A leucine on a short helix, flanked by other leucines, is the most distinctive residue of this binding site, a greasy spot on a surface otherwise rich in charges and prolines. The target is an amidohydrolase-related domain-containing protein from a bioreactor metagenome, and the binder is a 77-residue minibinder. All structures and binding outcomes described here are computed predictions, and none comes from an assay.

Target sequence: MTAKVAQQYTSPATWRKVLEHYPTLRLDFAHYGKQYNPLAKPPLKALLENTITSEPWFKEIILLMQEYPNIFADFSFTGTDPRFYDQLKQYVDSIEDRQLAGTIMSRSLFGSDFTVNLSKVESYSNYLRIFEASPFSDEEIDGFARQNPMAFLRLDTPTAR

Starting binder: MYLVVRAGDEEVEIPLDGARITLKELRSESPREYVLRVYTKEYILAAYIVIKDGVPTYYILDNLGRPRPVTLRLKPN

Backbone model:
Amino acid sequence: MTAKVAQQYTSPATWRKVLEHYPTLRLDFAHYGKQYNPLAKPPLKALLENTITSEPWFKEIILLMQEYPNIFADFSFTGTDPRFYDQLKQYVDSIEDRQLAGTIMSRSLFGSDFTVNLSKVESYSNYLRIFEASPFSDEEIDGFARQNPMAFLRLDTPTAR
Amino acid sequence: MYLVVRAGDEEVEIPLDGARITLKELRSESPREYVLRVYTKEYILAAYIVIKDGVPTYYILDNLGRPRPVTLRLKPN
């Protein structure tokens, strides 16, 4: 069973009760857990200093990835900020537990259902540009954009076509 | 030296002592496109500037992921 989680209403940790009964449930946490509030008007400094890898829901997702085999997260919306990719890379590079680092790298997804919310072709082009210009290697980019989505969807068995 | 990021009536100053600058070519023609990155000495990405045919743009995203243009200037100590 495969599911995608809208972050605005349900923290990743609340899914633990479901995962205790369905430990192989395939979950994708949208936005890597980034919360947003359309009524919030943060000052410019807060926007510039935003660090997703320090946020509670990001950390909850990482814990679930460590405990359960089919927990994924995607870059939608968060990947429109180029600082996200630098922050994610620095986070993963700093992890002493290299098995966890590999887990994060293999369970992170480039891909998105957010393009409707950004309504403009230029905004989608910026999303792609930011990803392609990220500090990740070409192999890591191929992981996020192709290998990991195929694994999430159970399409990683090659089909000759 | 400081990088000053301005949006509307707000300004933020980012120290550039020990800063690192990289330039990456994304597209070689039509348009010629580069990304300029400025990192603080702590390796925090302070500026991300897209340059198309020599014309730089910089923007930041608001809390809904919408682009908001900013201006950049350098300020001596």

That leucine is the target's L48. Together with target L44, it is covered at the start by the binder's V5, V12 and I60. Elsewhere, binder E33 forms a salt bridge with target R129, and binder R37 forms one with target D86. Every change below is made to the binder.

## Trial 1: E10L, E33D and V50L

In this model, E10L, E33D and V50L together appear to leave the binder worse at binding the target. Originally, binder E10 rests on target P43 and L44 and hydrogen-bonds to the L44 backbone, while E33 and V50 both touch target R129. Leucine cannot make that side-chain hydrogen bond, and aspartate has a shorter reach, but the variant cannot be placed reliably and no single change can be blamed.

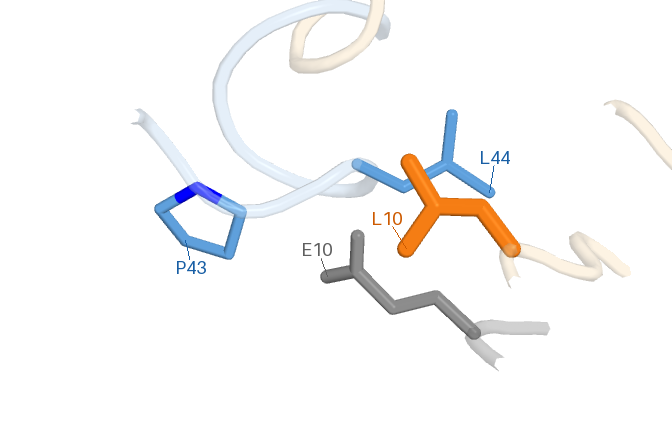
E10L beside target P43 and L44, overlaid on the earlier pose, with the old side chain gray, the new one orange and target residues blue. Only one of the repeated predictions is pictured each time, with dashes for its possible hydrogen bonds; only those that persist from model to model count as bonds in the text.

## Trial 2: K24M, Y48W and V50E

Given K24M, Y48W and V50E, the model would expect diminished binding. Binder K24 starts out hydrogen-bonded to the target's E132 backbone, with Y48 against target P82 and I130, and V50 against target R129. The changes remove an amine, enlarge a ring and add a charge. Any could be responsible, and the variant's position is too uncertain to tell.

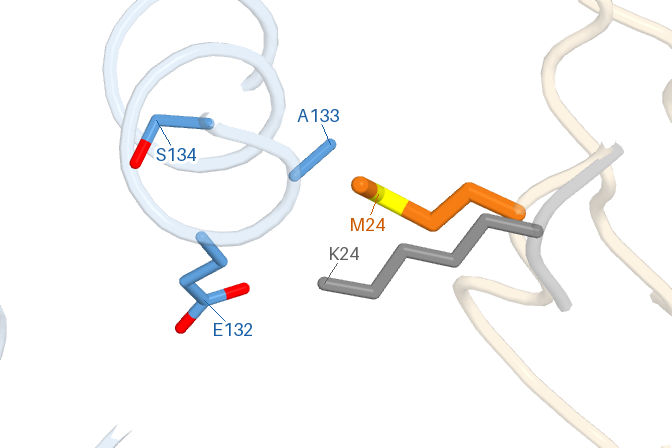
K24M near target E132, A133 and S134, overlaid on the earlier pose.

## Trial 3: E33N

The predicted interaction between the target and the E33N variant is essentially unaffected. The salt bridge to target R129 disappears, and asparagine finds no lasting partner. Binder S28 gains hydrogen bonds to target E132 and binder E29 settles against R129, which may compensate. The starting design is kept.

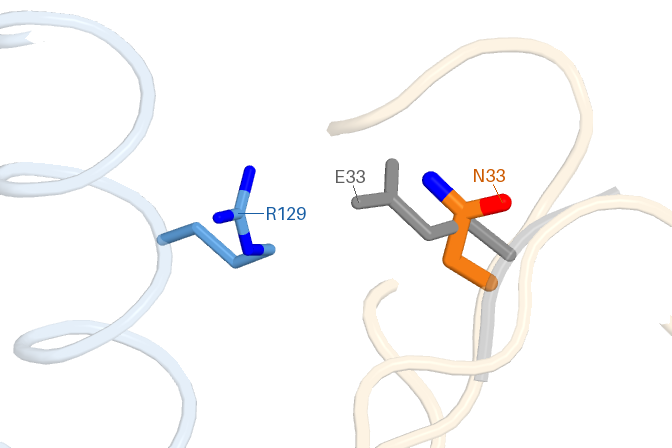
E33N and target R129.

## Trial 4: R37Q

R37Q appears, in this model, to leave the binder far better at binding the target. Arginine pairs with target D86 and hydrogen-bonds to the target's A133 backbone, whereas glutamine only grazes D86 and Q90. The binder shifts, so that its K24 takes over the salt bridge to D86 and its Y39 hydrogen-bonds to target Q90. The gain probably comes from this repositioning, since glutamine itself touches so little. This becomes the best design so far.

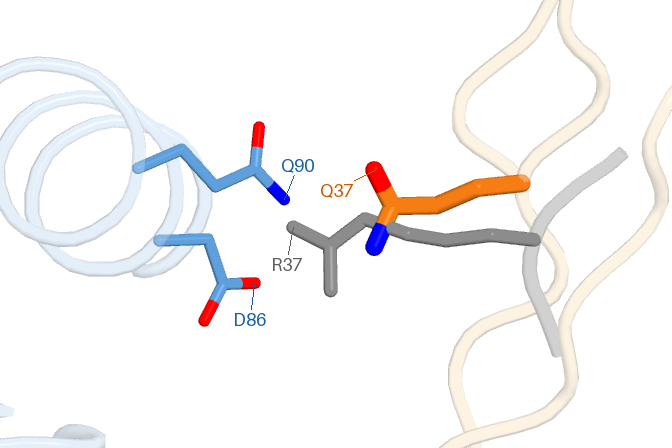
R37Q near target D86 and Q90, with the old binder overlaid on the new pose.

## Trial 5: L64R

With L64R, the model expects greatly diminished binding. The binder's loop residue L64 lies against target Y36 and P38, two rings well suited to a hydrophobic partner. A long, charged side chain may replace it poorly in this arrangement, although no dependable pose emerges to confirm that.

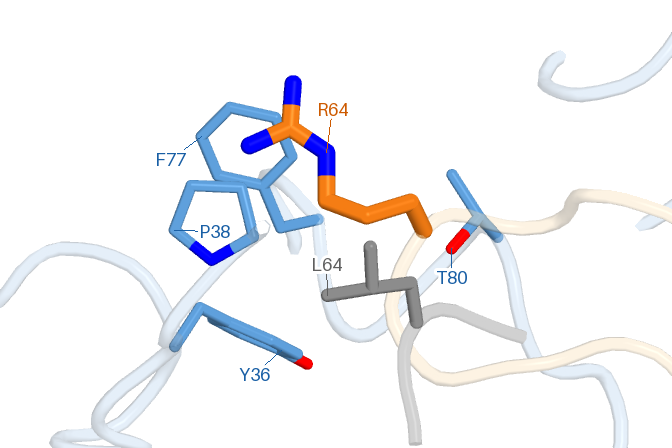
L64R with target Y36, P38, F77 and T80.

## Trial 6: L64A

The modelled interaction between the target and the L64A variant suffers badly, and again the binder's placement is uncertain. Alanine brings no charge and removes most of the side chain that meets target Y36 and P38. With the previous trial, this suggests that the current design relies on leucine's fit there. L64 stays.

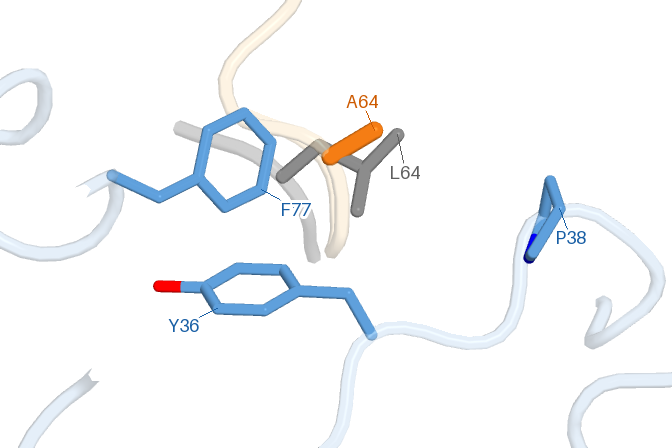
L64A with target Y36, P38 and F77.

## Trial 7: Q37R, A46P and L64R

In this model, Q37R, A46P and L64R together appear to make the binder better at binding the target. The pose shifts again. Restored R37 regains target D86 and the A133 backbone and also touches P135. Binder position 46, which as alanine only skims target L48 and E49, now sets a proline against D86. Binder R64 lies on target P38 and hydrogen-bonds to its backbone, and binder R20 gains a salt bridge to target D93.

L64R is thus very costly alone yet acceptable in this company, perhaps because of the new pose. No change can be credited separately, and all three are carried forward.

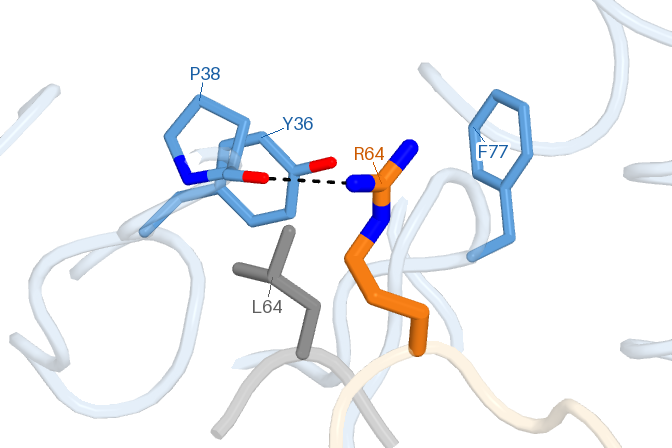
L64R with target Y36, P38 and F77.

## Trial 8: E11V, N63D and R64A

Given E11V, N63D and R64A, the model would expect roughly unaltered binding. Binder position 11 hardly reaches target L44 in either form. Binder D63 trades contact with target P42 for a salt bridge to R83, but also approaches the like-charged D81, so the effects may cancel. Binder A64 still touches target P38, whose backbone now accepts a hydrogen bond from binder R66. None of the changes is kept.

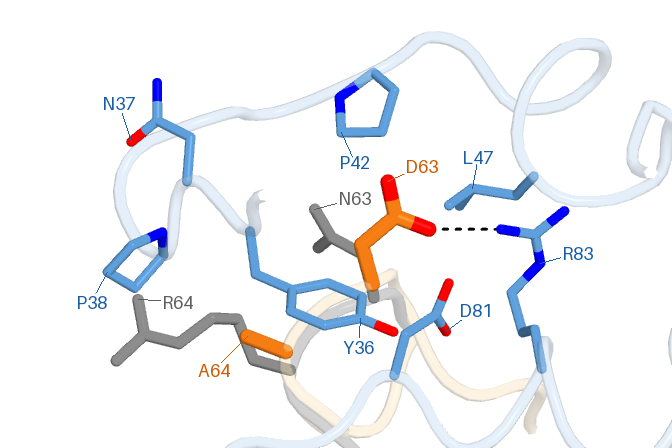
N63D and R64A among target Y36, N37, P38, P42, L47, D81 and R83.

## Trial 9: Y48L

The computed interaction between the target and the Y48L variant is about the same. In this pose the binder's Y48 only brushes target A133, and leucine only brushes target R129. The position now seems too peripheral for the ring to matter, and tyrosine stays.

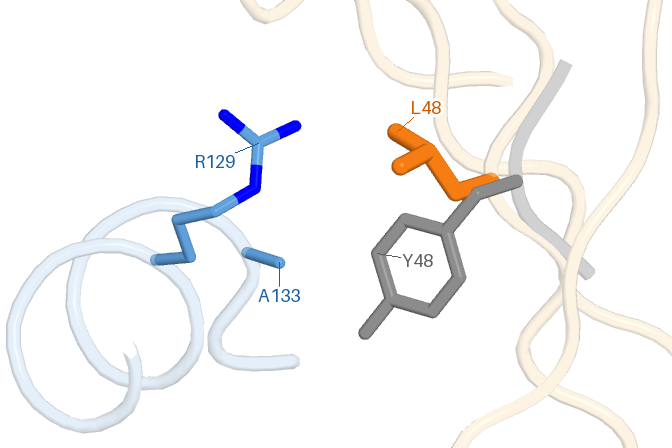
Y48L near target R129 and A133.

## Trial 10: R64Q

R64Q appears to leave the binder no better or worse at binding in this model. Glutamine reproduces both the packing on target P38 and the hydrogen bond to its backbone, so arginine's charge seems unnecessary. R64 is retained.

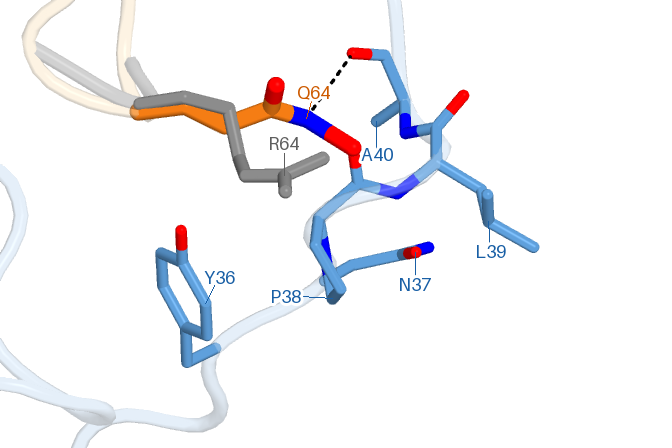
R64Q beside target Y36, N37, P38, L39 and A40.

## Trial 11: R64W

Given R64W, the model expects diminished binding. Tryptophan spreads over target Y36, N37 and P38 but lacks the hydrogen bond to P38. Further away, binder R20 loses target D93 and binder P46 moves from target D86 to P82. Since smaller residues are tolerated in this pose, the bulky ring may be nudging the binder out of position.

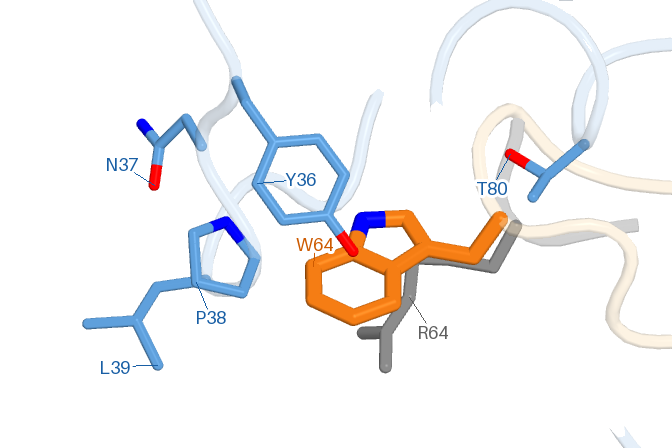
R64W with target Y36, N37, P38, L39 and T80.

## Trial 12: E11D, L26Y and N63L

The predicted interaction between the target and the variant carrying E11D, L26Y and N63L is largely unaffected. Binder position 11 remains marginal, Y26 adds target E132 to its contact with A133, and L63 reaches beyond target P42 to L47 and D81. However, binder V5 loses target L44 and binder D62 loses target L47, possibly offsetting the added packing. These changes are set aside.

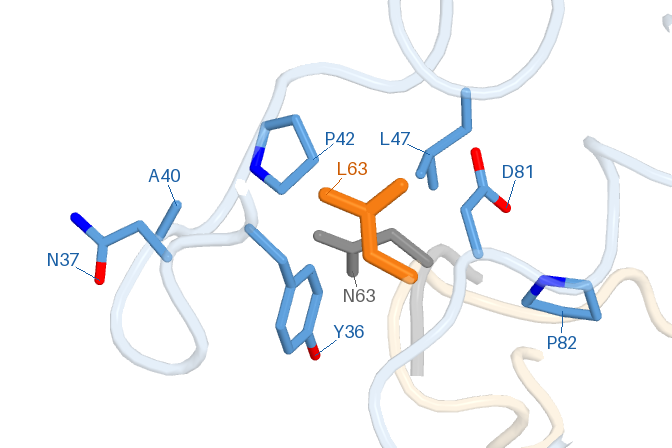
N63L among target Y36, N37, A40, P42, L47, D81 and P82.

## Trial 13: Y59E

In this model, Y59E appears to leave the binder worse at binding the target. The tyrosine's hydrogen bond to target R129 becomes a salt bridge, which looks favorable in isolation. But binder E33 already offers that arginine a negative charge, so another may add little. As with R64W, binder R20 also loses target D93. Y59 stays.

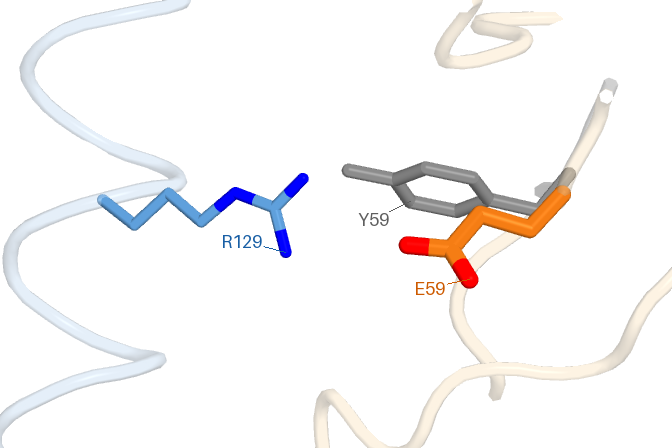
Y59E and target R129.

## Trial 14: V12L, I44V and N63A

With V12L, I44V and N63A, the model would expect little change in binding. Binder L12 covers target L44, K45 and L48 just as valine does, and A63 still meets target P42. Binder V44 keeps isoleucine's backbone hydrogen bond with target L48 and its packing on target N50, D86, Q87 and Q90. Smaller side chains at 44 and 63 thus keep the same partners, and the best design so far stands.

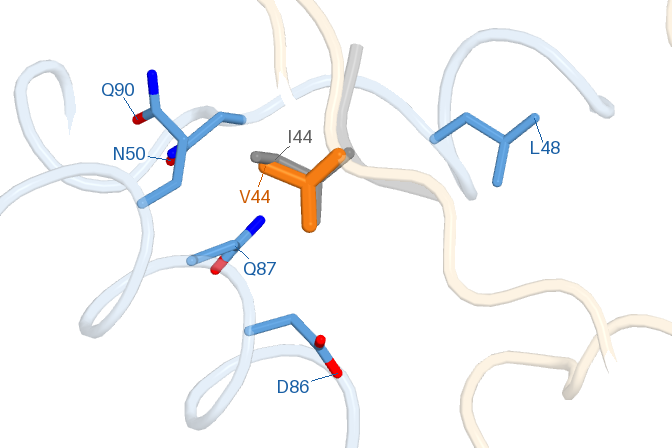
I44V among target L48, N50, D86, Q87 and Q90.

## Trial 15: E11H

The modelled interaction between the target and the E11H variant is effectively unaffected. Histidine, like glutamate, scarcely meets target L44, consistent with a side chain that contributes little to the interface. E11 is kept.

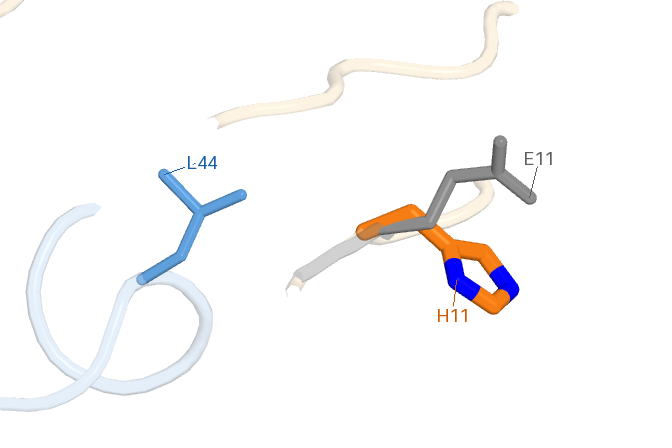
E11H near target L44.

## Trial 16: I44T

I44T appears, in this model, to leave the binder better at binding the target. Isoleucine places a hydrocarbon among the target's polar N50, D86, Q87 and Q90. Threonine keeps the branched shape and the backbone bond with target L48, and adds a hydrogen bond to Q90. The similarly sized valine brought no gain in trial 14, albeit alongside other changes, so the hydroxyl is the likely reason. The change is kept, even though binder R64 loses its hydrogen bond to target P38.

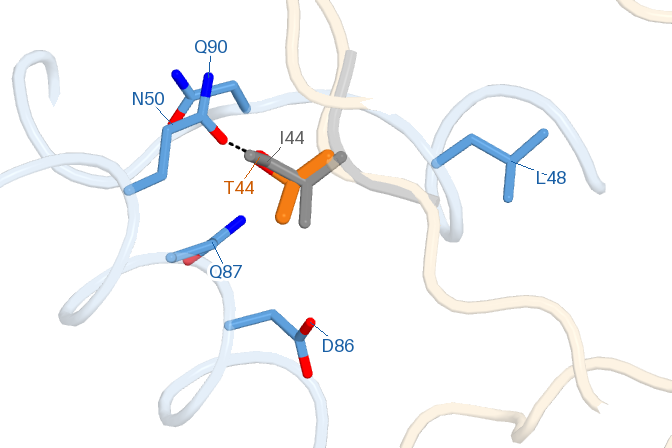
I44T among target L48, N50, D86, Q87 and Q90.

## What the target wants from a binder

The best design overall is that of trial 16, which differs from the start by I44T, A46P and L64R. It is predicted to bind far better than the starting design, with a confidently modelled interface.

Final binder: MYLVVRAGDEEVEIPLDGARITLKELRSESPREYVLRVYTKEYTLPAYIVIKDGVPTYYILDNRGRPRPVTLRLKPN

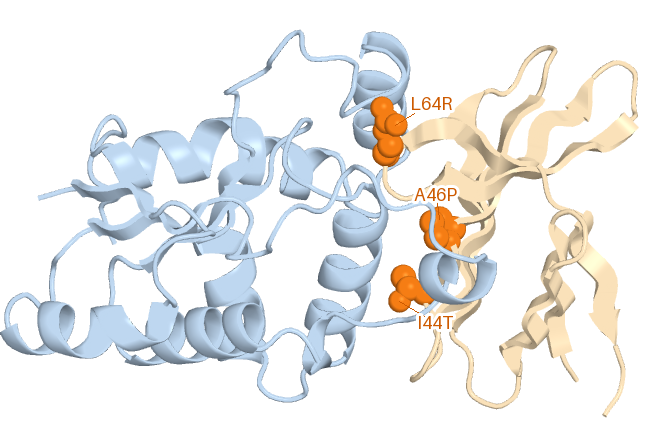
The final complex, with the target pale blue, the binder pale orange and the side chains that differ from the start as orange spheres.

The predictions favor hydrophobic cover for target L44, L47 and L48, supplied by binder V5, A7, V12 and I60, along with backbone hydrogen bonds from binder residues 41, 42 and 44 to target N50 and L48. At binder position 44 they favor a small side chain able to hydrogen-bond to target Q90.

Target D86 has a positive partner in both improved poses, finally binder R37, with Y39 and P46 alongside. Binder R20 pairs with target D93, a bridge absent from both weaker variants of the later pose. At target R129, tyrosine is preferred to glutamate at binder position 59, while the bridge from binder E33 seems dispensable, at least in the starting design.

Binder positions 11, 48 and 63 appear permissive in the later pose. Position 64 depends on context: leucine is strongly preferred in the Q37 design, whereas arginine and glutamine serve equally well afterwards and tryptophan is best avoided. Above all, the predictions discourage adding bulk or a salt bridge at the expense of contacts elsewhere on the interface.